# Shaping a nanobody against ribosomal protein uS17

How does a binder fit a surface where hydrophobic side chains lie among acidic and basic ones, and exposed backbone offers hydrogen bonds? That is the problem posed by this patch of strands and loops on uS17, a protein of the bacterial small ribosomal subunit.

Target sequence: MKREKVGRVVSDRMAKTIVVEVERRQRHPLYRKFVNKRSKFHAHDEANRAVIGDLVKIEETRPLSRKKHWKLVEILKQAEA

Starting nanobody sequence: QVKLEESGGGSVQAGGSLRLSCAASGHTISTSIVGWFRQVPGKEREGVARIIVARGSTWYADSVRDRFTISQDNAKNTVYLQMNSLKLEDTAIYYCTLSEYSPSRLYAGAAVWGQGTQVTVSS

Folding the sequences together gives this model.
Amino acid sequence: MKREKVGRVVSDRMAKTIVVEVERRQRHPLYRKFVNKRSKFHAHDEANRAVIGDLVKIEETRPLSRKKHWKLVEILKQAEA
Amino acid sequence: QVKLEESGGGSVQAGGSLRLSCAASGHTISTSIVGWFRQVPGKEREGVARIIVARGSTWYADSVRDRFTISQDNAKNTVYLQMNSLKLEDTAIYYCTLSEYSPSRLYAGAAVWGQGTQVTVSS
Repeated sequence: MKREKVGRVVSDRMAKTIVVEVERRQRHPLYRKFVNKRSKFHAHDEANRAVIGDLVKIEETRPLSRKKHWKLVEILKQAEA
Repeated sequence: QVKLEESGGGSVQAGGSLRLSCAASGHTISTSIVGWFRQVPGKEREGVARIIVARGSTWYADSVRDRFTISQDNAKNTVYLQMNSLKLEDTAIYYCTLSEYSPSRLYAGAAVWGQGTQVTVSS
């Protein structure tokens, strides 16, 4: 089963490529509290459907380029301006 | 000076259809992202449909997929939302939005919003 992630589009400057920021909570080993971690993923957007601010689902795929190992599956919520 | 005027709202029985219009003035839609949002009073607004006019790229919320269709008429500078098979939960104020589309750079400004048009679906 391929990995999926949900995040916000933070860049749509490149054709057919978006950058998605995914936030995850992780347990801090010293503080016994959750902290938020953010990671950015390059995802393929074949139809250039997503824009900055969209909440999207991306799925792991074969490498499409050196950094692009994800593809856009679904726009969950459109950006509010 | 961009202005949006929504029209086409009203009351309809469940299963019926309505077509909303969003006429823009002061800016061409051909270089714009035009979207529809809806809001039930007391709840958060939710995105319904969007078109990136220059590319013809559309998006729909899951709750309206296969029932609503967004389209454009560049000559009339107008975007439409065809709403078929309407359900009680589609009752809301519907807002049109317009923003500049620039895939090579970040947005600099806020979207323009219309005043809204009421859609009421009854059983």

All structures and outcomes here are computed predictions about the interface, not measurements. Numbering runs sequentially along each chain, without an antibody scheme, and residues are the binder's unless marked as the target's.

At the start, CDR1 and CDR3 meet target V51 and I52, CDR2 reaches from target A47 to Q78, and the framework contacts target E74, Q78 and E80. Each candidate is built on the running best, and only improvements carry forward.

## Candidate 1

How does predicted affinity change with R55E?

Result: Predicted affinity falls. R55 in CDR2 rests against target N48, and glutamate shortens the side chain and reverses its charge. The variant cannot be placed reliably on the target, so its contacts offer no explanation.

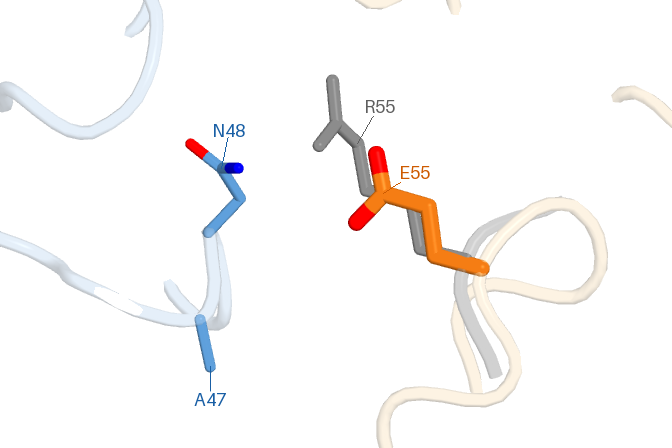
R55E overlaid on the earlier pose, with the old side chain gray, the new one orange and target A47 and N48 blue. The close-ups each come from a single predicted structure, whose polar contacts are dashed; a bond that most other predictions lack is treated as absent in the text.

## Candidate 2

Is the S102L variant predicted to bind more tightly than the running best?

Result: No, predicted binding is essentially unchanged. Neither serine nor leucine at this CDR3 position keeps a steady contact, so the added hydrophobic surface probably has nothing to bury against. The starting design remains the running best.

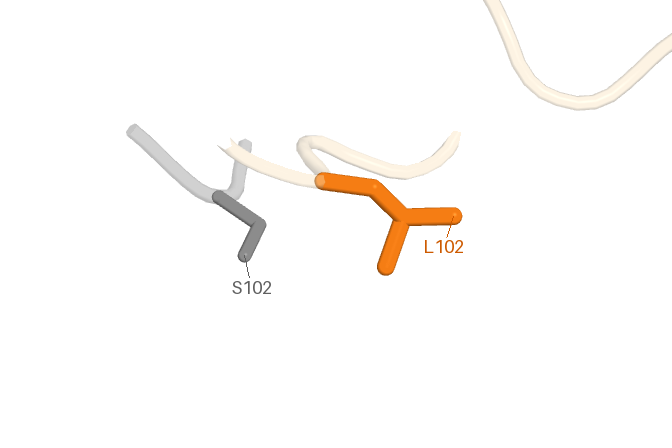
S102L, with no target residue near enough to draw.

## Candidate 3

Is L106K/Y107S worth synthesizing for tighter binding?

Result: Likely yes; predicted binding improves, making this the running best. In CDR3, L106 lies against target I52, which lysine only grazes, while position 107 brushes the same residue before and after.

Elsewhere, R50 gains packing against target V51, and S57 gains a hydrogen bond to the backbone of target N48. A more polar CDR3 may let CDR2 settle closer, though neither mutation can be credited alone.

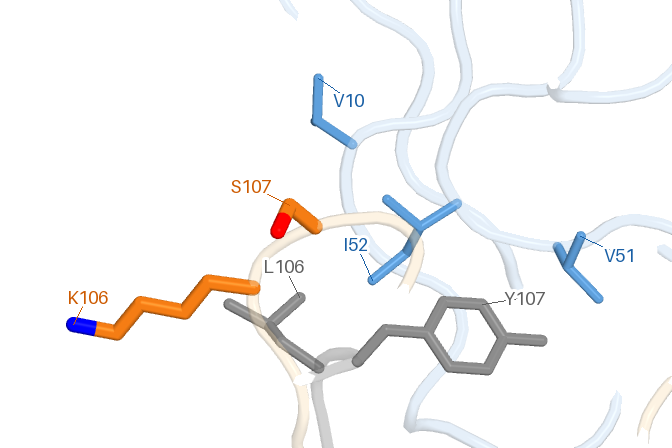
L106K/Y107S with target V10, V51 and I52.

## Candidate 4

Does R50I/S102Y/A108V hold the target more tightly in the model?

Result: Seemingly not; its predicted grip loosens greatly, and its placement is uncertain. R50 in CDR2 forms a salt bridge with target D54, hydrogen-bonds to the backbone of target R49, and lies against target V51 and Q78. Isoleucine's side chain can make neither polar bond. That is a plausible cause, since in CDR3 S102 has no steady contact and A108 only skims target I52 and A79.

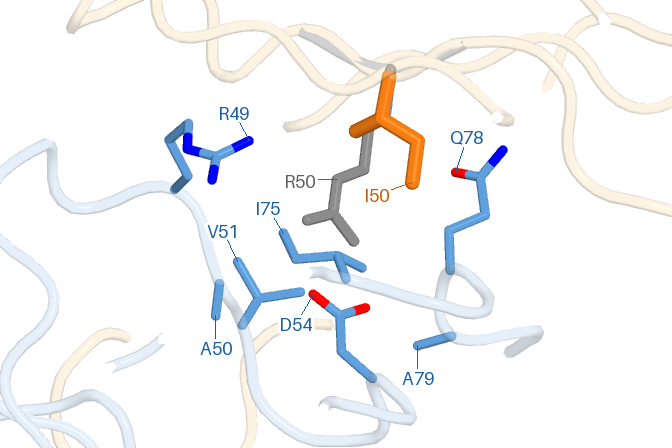
R50I overlaid on the earlier pose, near target R49, V51, D54 and Q78.

## Candidate 5

What happens to predicted affinity with G35L/R50V/R55Y?

Result: Predicted affinity falls sharply, and no dependable binding geometry emerges. Valine cannot replace R50's salt bridge to target D54. Leucine adds bulk in CDR1 where G35 just reaches target Q78, and tyrosine puts a ring where R55 meets target N48. Any of these could contribute.

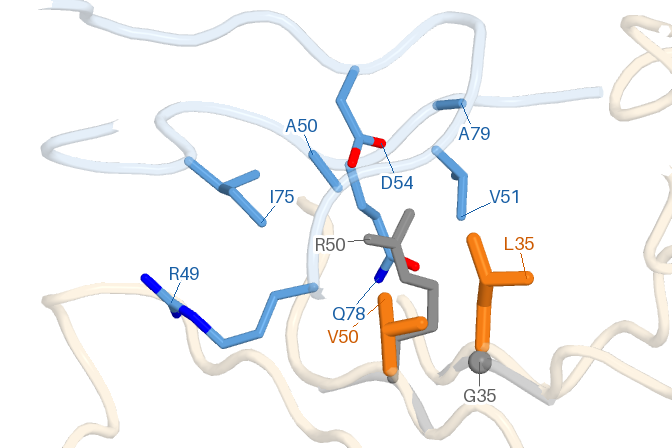
G35L/R50V overlaid on the earlier pose, near target V51, D54 and Q78.

## Candidate 6

Is R50K/R55K/A110R expected to bind more tightly than the running best?

Result: No; predicted binding is weaker, with the new contacts uncertain. Lysine keeps the charge at both CDR2 positions but lacks arginine's flat guanidinium group, which can bond to several partners at once. Charge alone may therefore be insufficient at position 50, although A110R also adds bulk and charge to CDR3 near target A81.

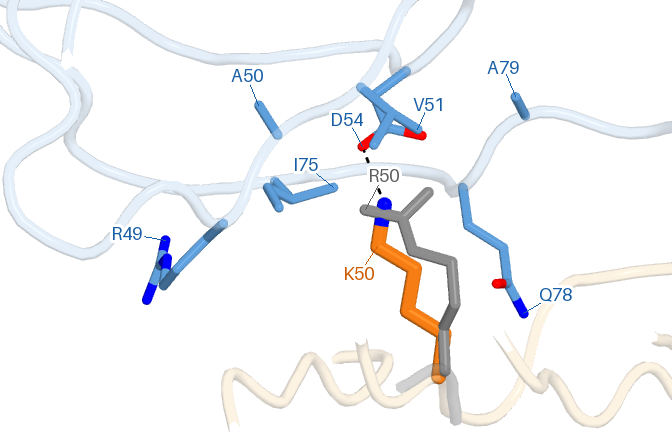
R50K with target R49, V51, D54 and Q78.

## Candidate 7

If tighter binding is the goal, is T58N/R105L worth making?

Result: No, it is predicted to bind far worse. T58 in CDR2 lightly touches target R49, while R105 in CDR3 forms a salt bridge with target D12. Leucine cannot pair with that acid, and asparagine removes threonine's strand-favoring branch. Without a reliable model of the complex, the cause stays open.

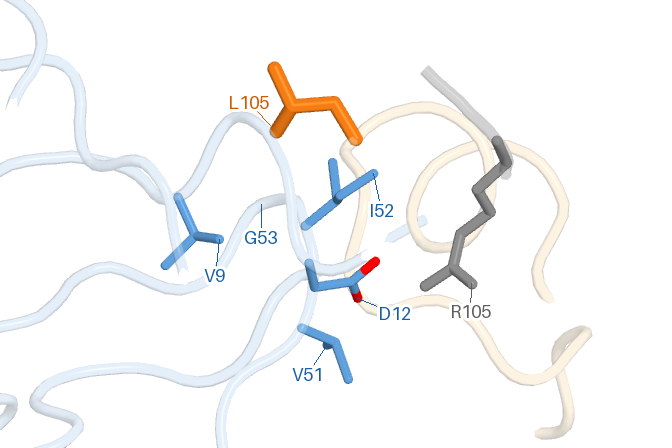
R105L overlaid on the earlier pose, near target D12, V51 and I52.

## Candidate 8

Does I52L/W59G/R105K have a firmer predicted hold on the target?

Result: Seemingly not; the modelled hold is far looser and the orientation unclear. W59 in CDR2 lies against target I75 and Q78 and hydrogen-bonds to the former's backbone. Glycine removes the whole indole ring, probably a costly loss. However, reshaping binder I52 against target V51, or shortening R105 beside target D12, may also matter.

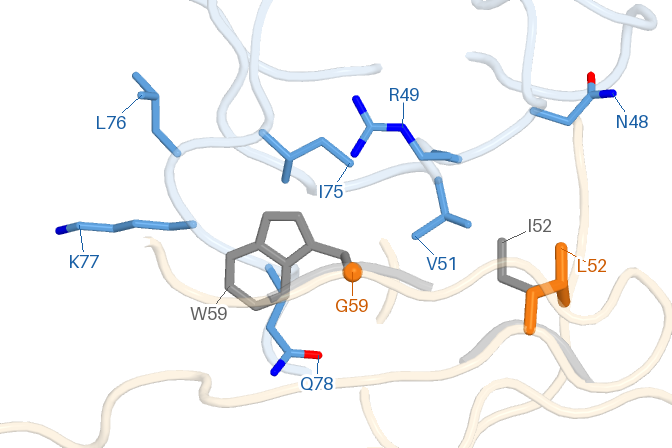
I52L/W59G overlaid on the earlier pose, near target V51, I75 and Q78.

## Candidate 9

How does I33V/T58V/Y101I affect predicted affinity?

Result: Predicted affinity drops steeply, leaving no trustworthy placement. I33 in CDR1 presses against target V51, which Y101 in CDR3 grazes. Shrinking both may uncover that hydrophobic side chain, while T58V removes a hydroxyl near target R49. The effects cannot be separated.

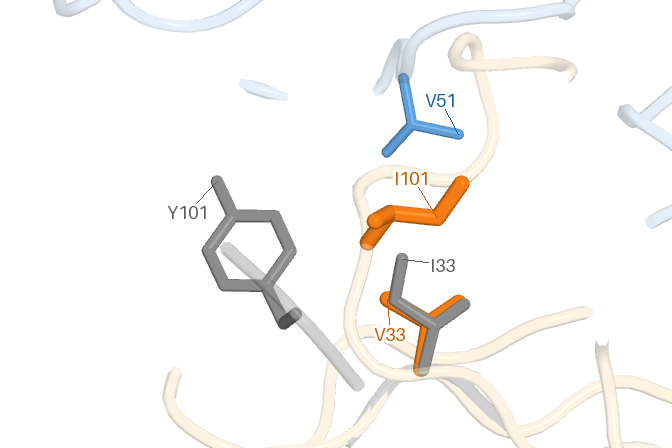
I33V/Y101I overlaid on the earlier pose, near target V51.

## Candidate 10

Is Y101P/A108P modelled as binding more tightly than the running best?

Result: No; predicted binding is far weaker, and the bound arrangement is unresolved. Y101 has only marginal contact with target V51, as does A108 with target I52 and A79, so lost contacts explain little. Proline restricts the backbone and removes its amide hydrogen, so the pair may distort CDR3.

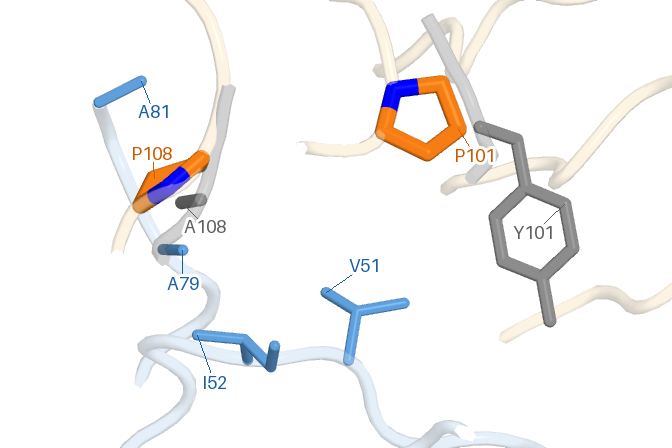
Y101P/A108P with target V51, I52, A79 and A81.

## Candidate 11

Would R50A/I52Y/R55Y be worth synthesizing for a tighter complex?

Result: No, its computed binding is much worse. Alanine strips away R50's polar reach to target R49 and D54, while tyrosines bring bulky rings to CDR2 positions facing target V51 and N48. Lost bonds and crowding are both plausible, but the variant's position is too uncertain to tell.

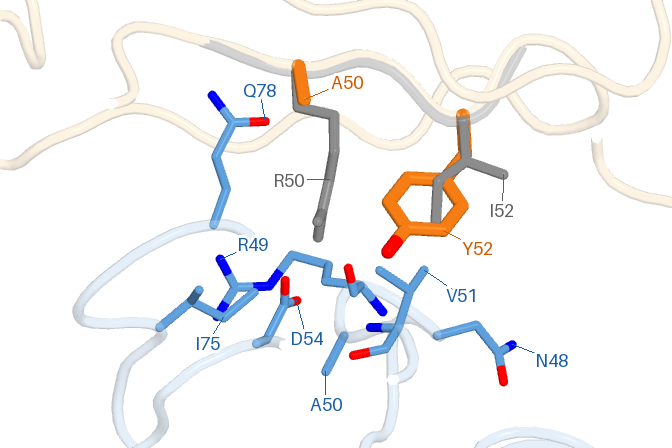
R50A/I52Y overlaid on the earlier pose, near target R49, V51 and D54.

## Candidate 12

Is R50H/P103W expected to grip the target more tightly?

Result: Seemingly not; its predicted grip weakens greatly, with no clear way of docking. Histidine is shorter than arginine and mostly neutral, a poor substitute opposite target D54. P103W also alters CDR3 near target R13. Isoleucine, valine, lysine, alanine and histidine at position 50 all accompany losses, which implicates R50 without isolating it.

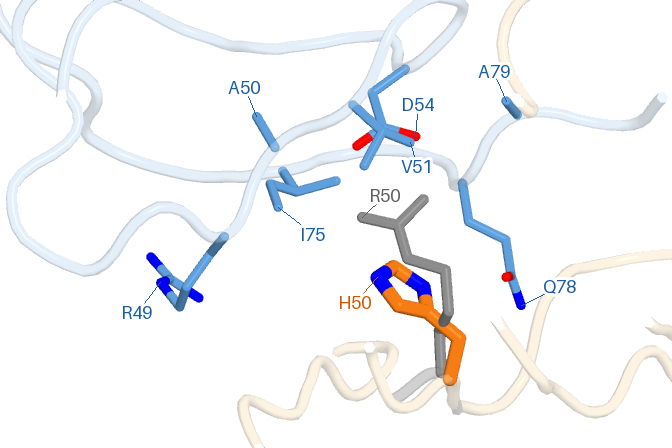
R50H overlaid on the earlier pose, near target R49, D54 and Q78.

## Candidate 13

What change in predicted affinity follows R55E/S57T/A111G?

Result: Predicted affinity rises, and this becomes the running best. E55 keeps the packing against target N48. In CDR2, T57 gives up serine's hydrogen bonds to the backbone of target A47 and N48, and rests against target A47 as well as R49. In CDR3, G111, like alanine, just reaches target A81.

K106 now meets target D12 and N48, hydrogen-bonding to the latter. Meanwhile, binder R50 and I52 lose their packing against target V51, and R105 loses its salt bridge. R55E is unfavorable alone in the starting design, so either its effect depends on context or its companions outweigh it.

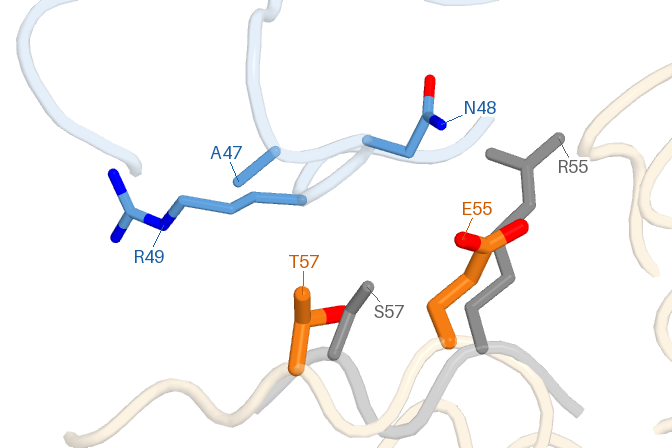
R55E/S57T with target A47, N48 and R49.

## Candidate 14

Is R105W predicted to bind more tightly than the running best?

Result: No; predicted binding is far weaker, and the variant has no reliable placement. R105 now only brushes target D12, so a lost salt bridge cannot explain this. Together with the variants containing leucine or lysine here, it suggests that arginine may support CDR3's conformation.

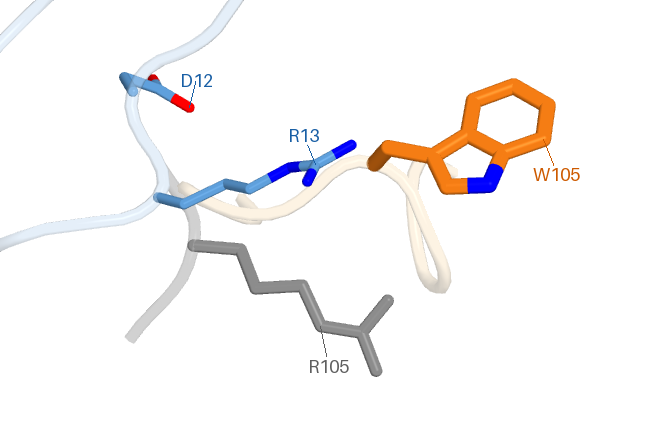
R105W overlaid on the earlier pose, near target D12 and R13.

## Candidate 15

Does I52A/S99V merit synthesis for tighter binding?

Result: No, it is expected to bind far worse. Binder I52 skims target N48, R49 and V51, and S99 in CDR3 skims target A81. These light contacts do not explain so large a loss, and the new ones are uncertain. Alanine might leave a cavity that unsettles CDR2.

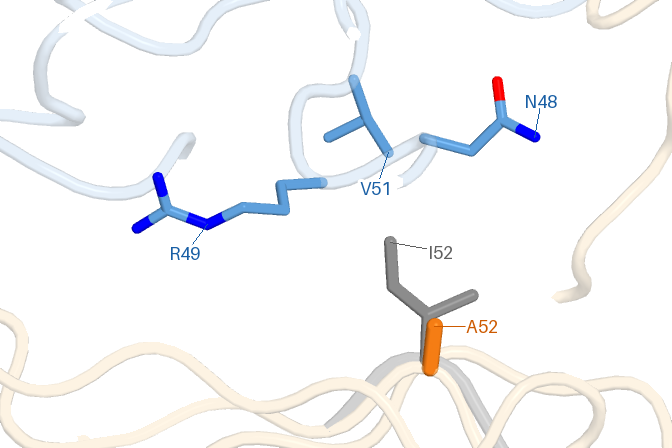
I52A overlaid on the earlier pose, near target N48, R49 and V51.

## Candidate 16

Does I33R/S99L/S107R hold on more tightly in the prediction?

Result: Seemingly not; its modelled grip is far looser and its position ill defined. I33R puts a charge where isoleucine covers hydrophobic target V51, a likely mismatch. The other mutations enlarge small CDR3 residues, S99 near target A81 and S107 near target D12 and I52, and could add crowding.

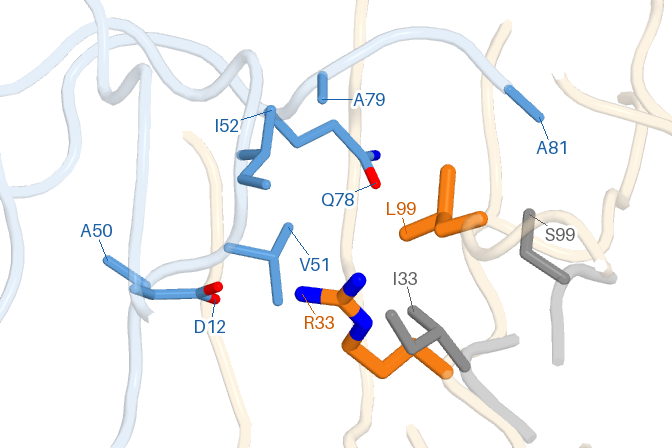
I33R/S99L overlaid on the earlier pose, near target V51, I52 and A81.

## Candidate 17

How does predicted affinity respond to S99R?

Result: Predicted affinity rises, and S99R joins the running best. Serine scarcely reaches target A81, whereas arginine hydrogen-bonds to the backbone of target I52. Its length and donor groups probably suit this gap; the valine and leucine tried here offer neither.

Elsewhere, E55 gains a hydrogen bond to target N48 and S107 gains one to target D12, while K106 trades packing against target N48 for target R13.

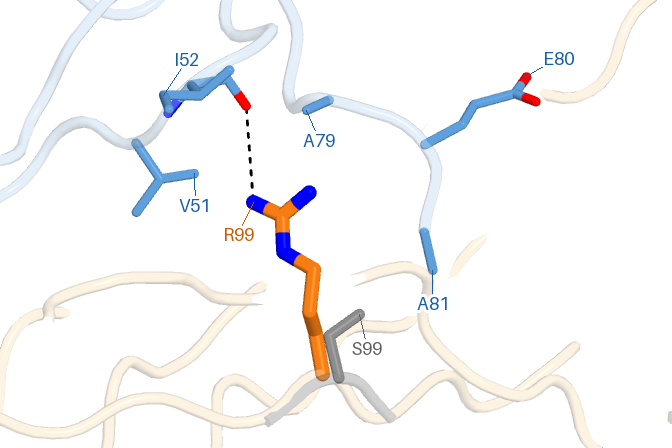
S99R with target V51, I52 and A81.

## Candidate 18

Is K106E computed to bind more tightly than the running best?

Result: No; predicted binding is weaker. K106 lies against target D12 and R13, but glutamate only grazes these and their neighbors, and S107 loses its packing against target V51. The shorter reach and repulsion from target D12 are plausible reasons.

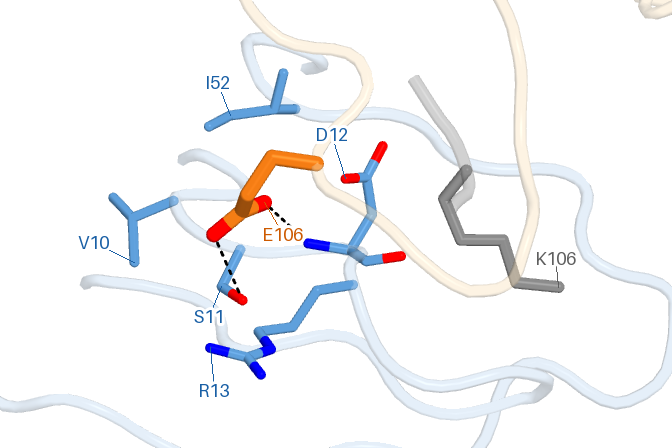
K106E with the old binder overlaid on the new pose, near target D12, R13 and I52.

## Candidate 19

Is I52R/E55L/T97I worth making for tighter binding?

Result: No, predicted binding is far worse. Binder I52 rests against target R49; arginine instead meets target V51 and hydrogen-bonds to the backbone of target A50 and N48. L55 still touches target N48 but loses glutamate's hydrogen bond, and framework position 97 keeps its contact with target A81.

Framework W36 and A49 lose their backbone hydrogen bonds to target Q78, and T57 loses its packing against target R49. The new local bonds may come at the expense of the wider fit.

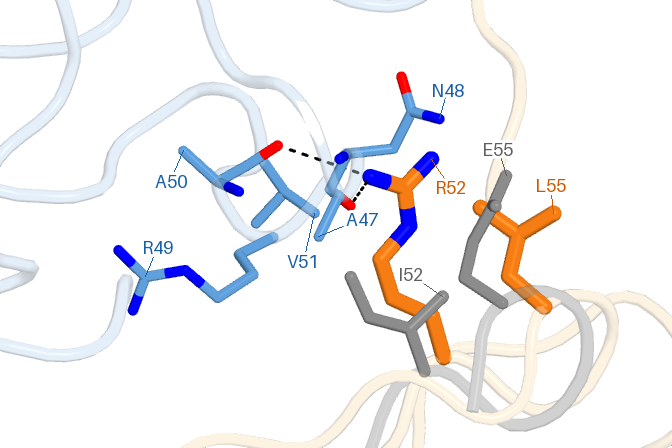
I52R/E55L with target N48, R49, A50 and V51.

## The overall best design

Candidate 17 is the overall best, carrying R55E/S57T/S99R/L106K/Y107S/A111G. It is predicted to bind far better than the start, with moderate confidence in the modelled interface.

Final sequence: QVKLEESGGGSVQAGGSLRLSCAASGHTISTSIVGWFRQVPGKEREGVARIIVAEGTTWYADSVRDRFTISQDNAKNTVYLQMNSLKLEDTAIYYCTLREYSPSRKSAGAGVWGQGTQVTVSS

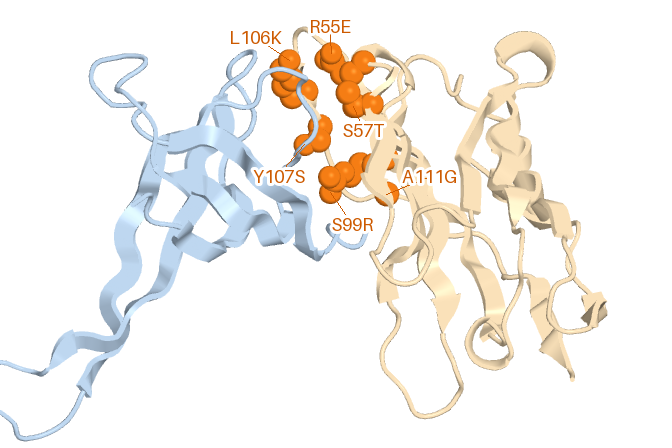
The final complex, with the target pale blue, the binder pale orange and side chains that differ from the start as orange spheres.

## What this target wants from a binder

The predictions favor long, basic side chains that reach the target's backbone and acidic groups. Single mutations support R99, which bonds to the backbone of target I52, and lysine over glutamate at 106, beside target D12. Combined mutations point to keeping R50, which links target D54 with the backbone of target R49.

They also favor, on evidence from combinations, hydrophobic I33 against target V51, the indole of W59 along target I75, K77 and Q78, and isoleucine at binder position 52. Polar E55, T57 and small S107 fit the final arrangement around target N48, R49 and D12, while the backbone bonds from W36 and A49 to target Q78 appear worth preserving.

The predictions argue against replacing R50 or R105, stripping away W59, placing an acid at 106 or a charge at 33, and putting prolines at 101 and 108. They also caution against gaining a local hydrogen bond at the cost of the framework's contact with the target.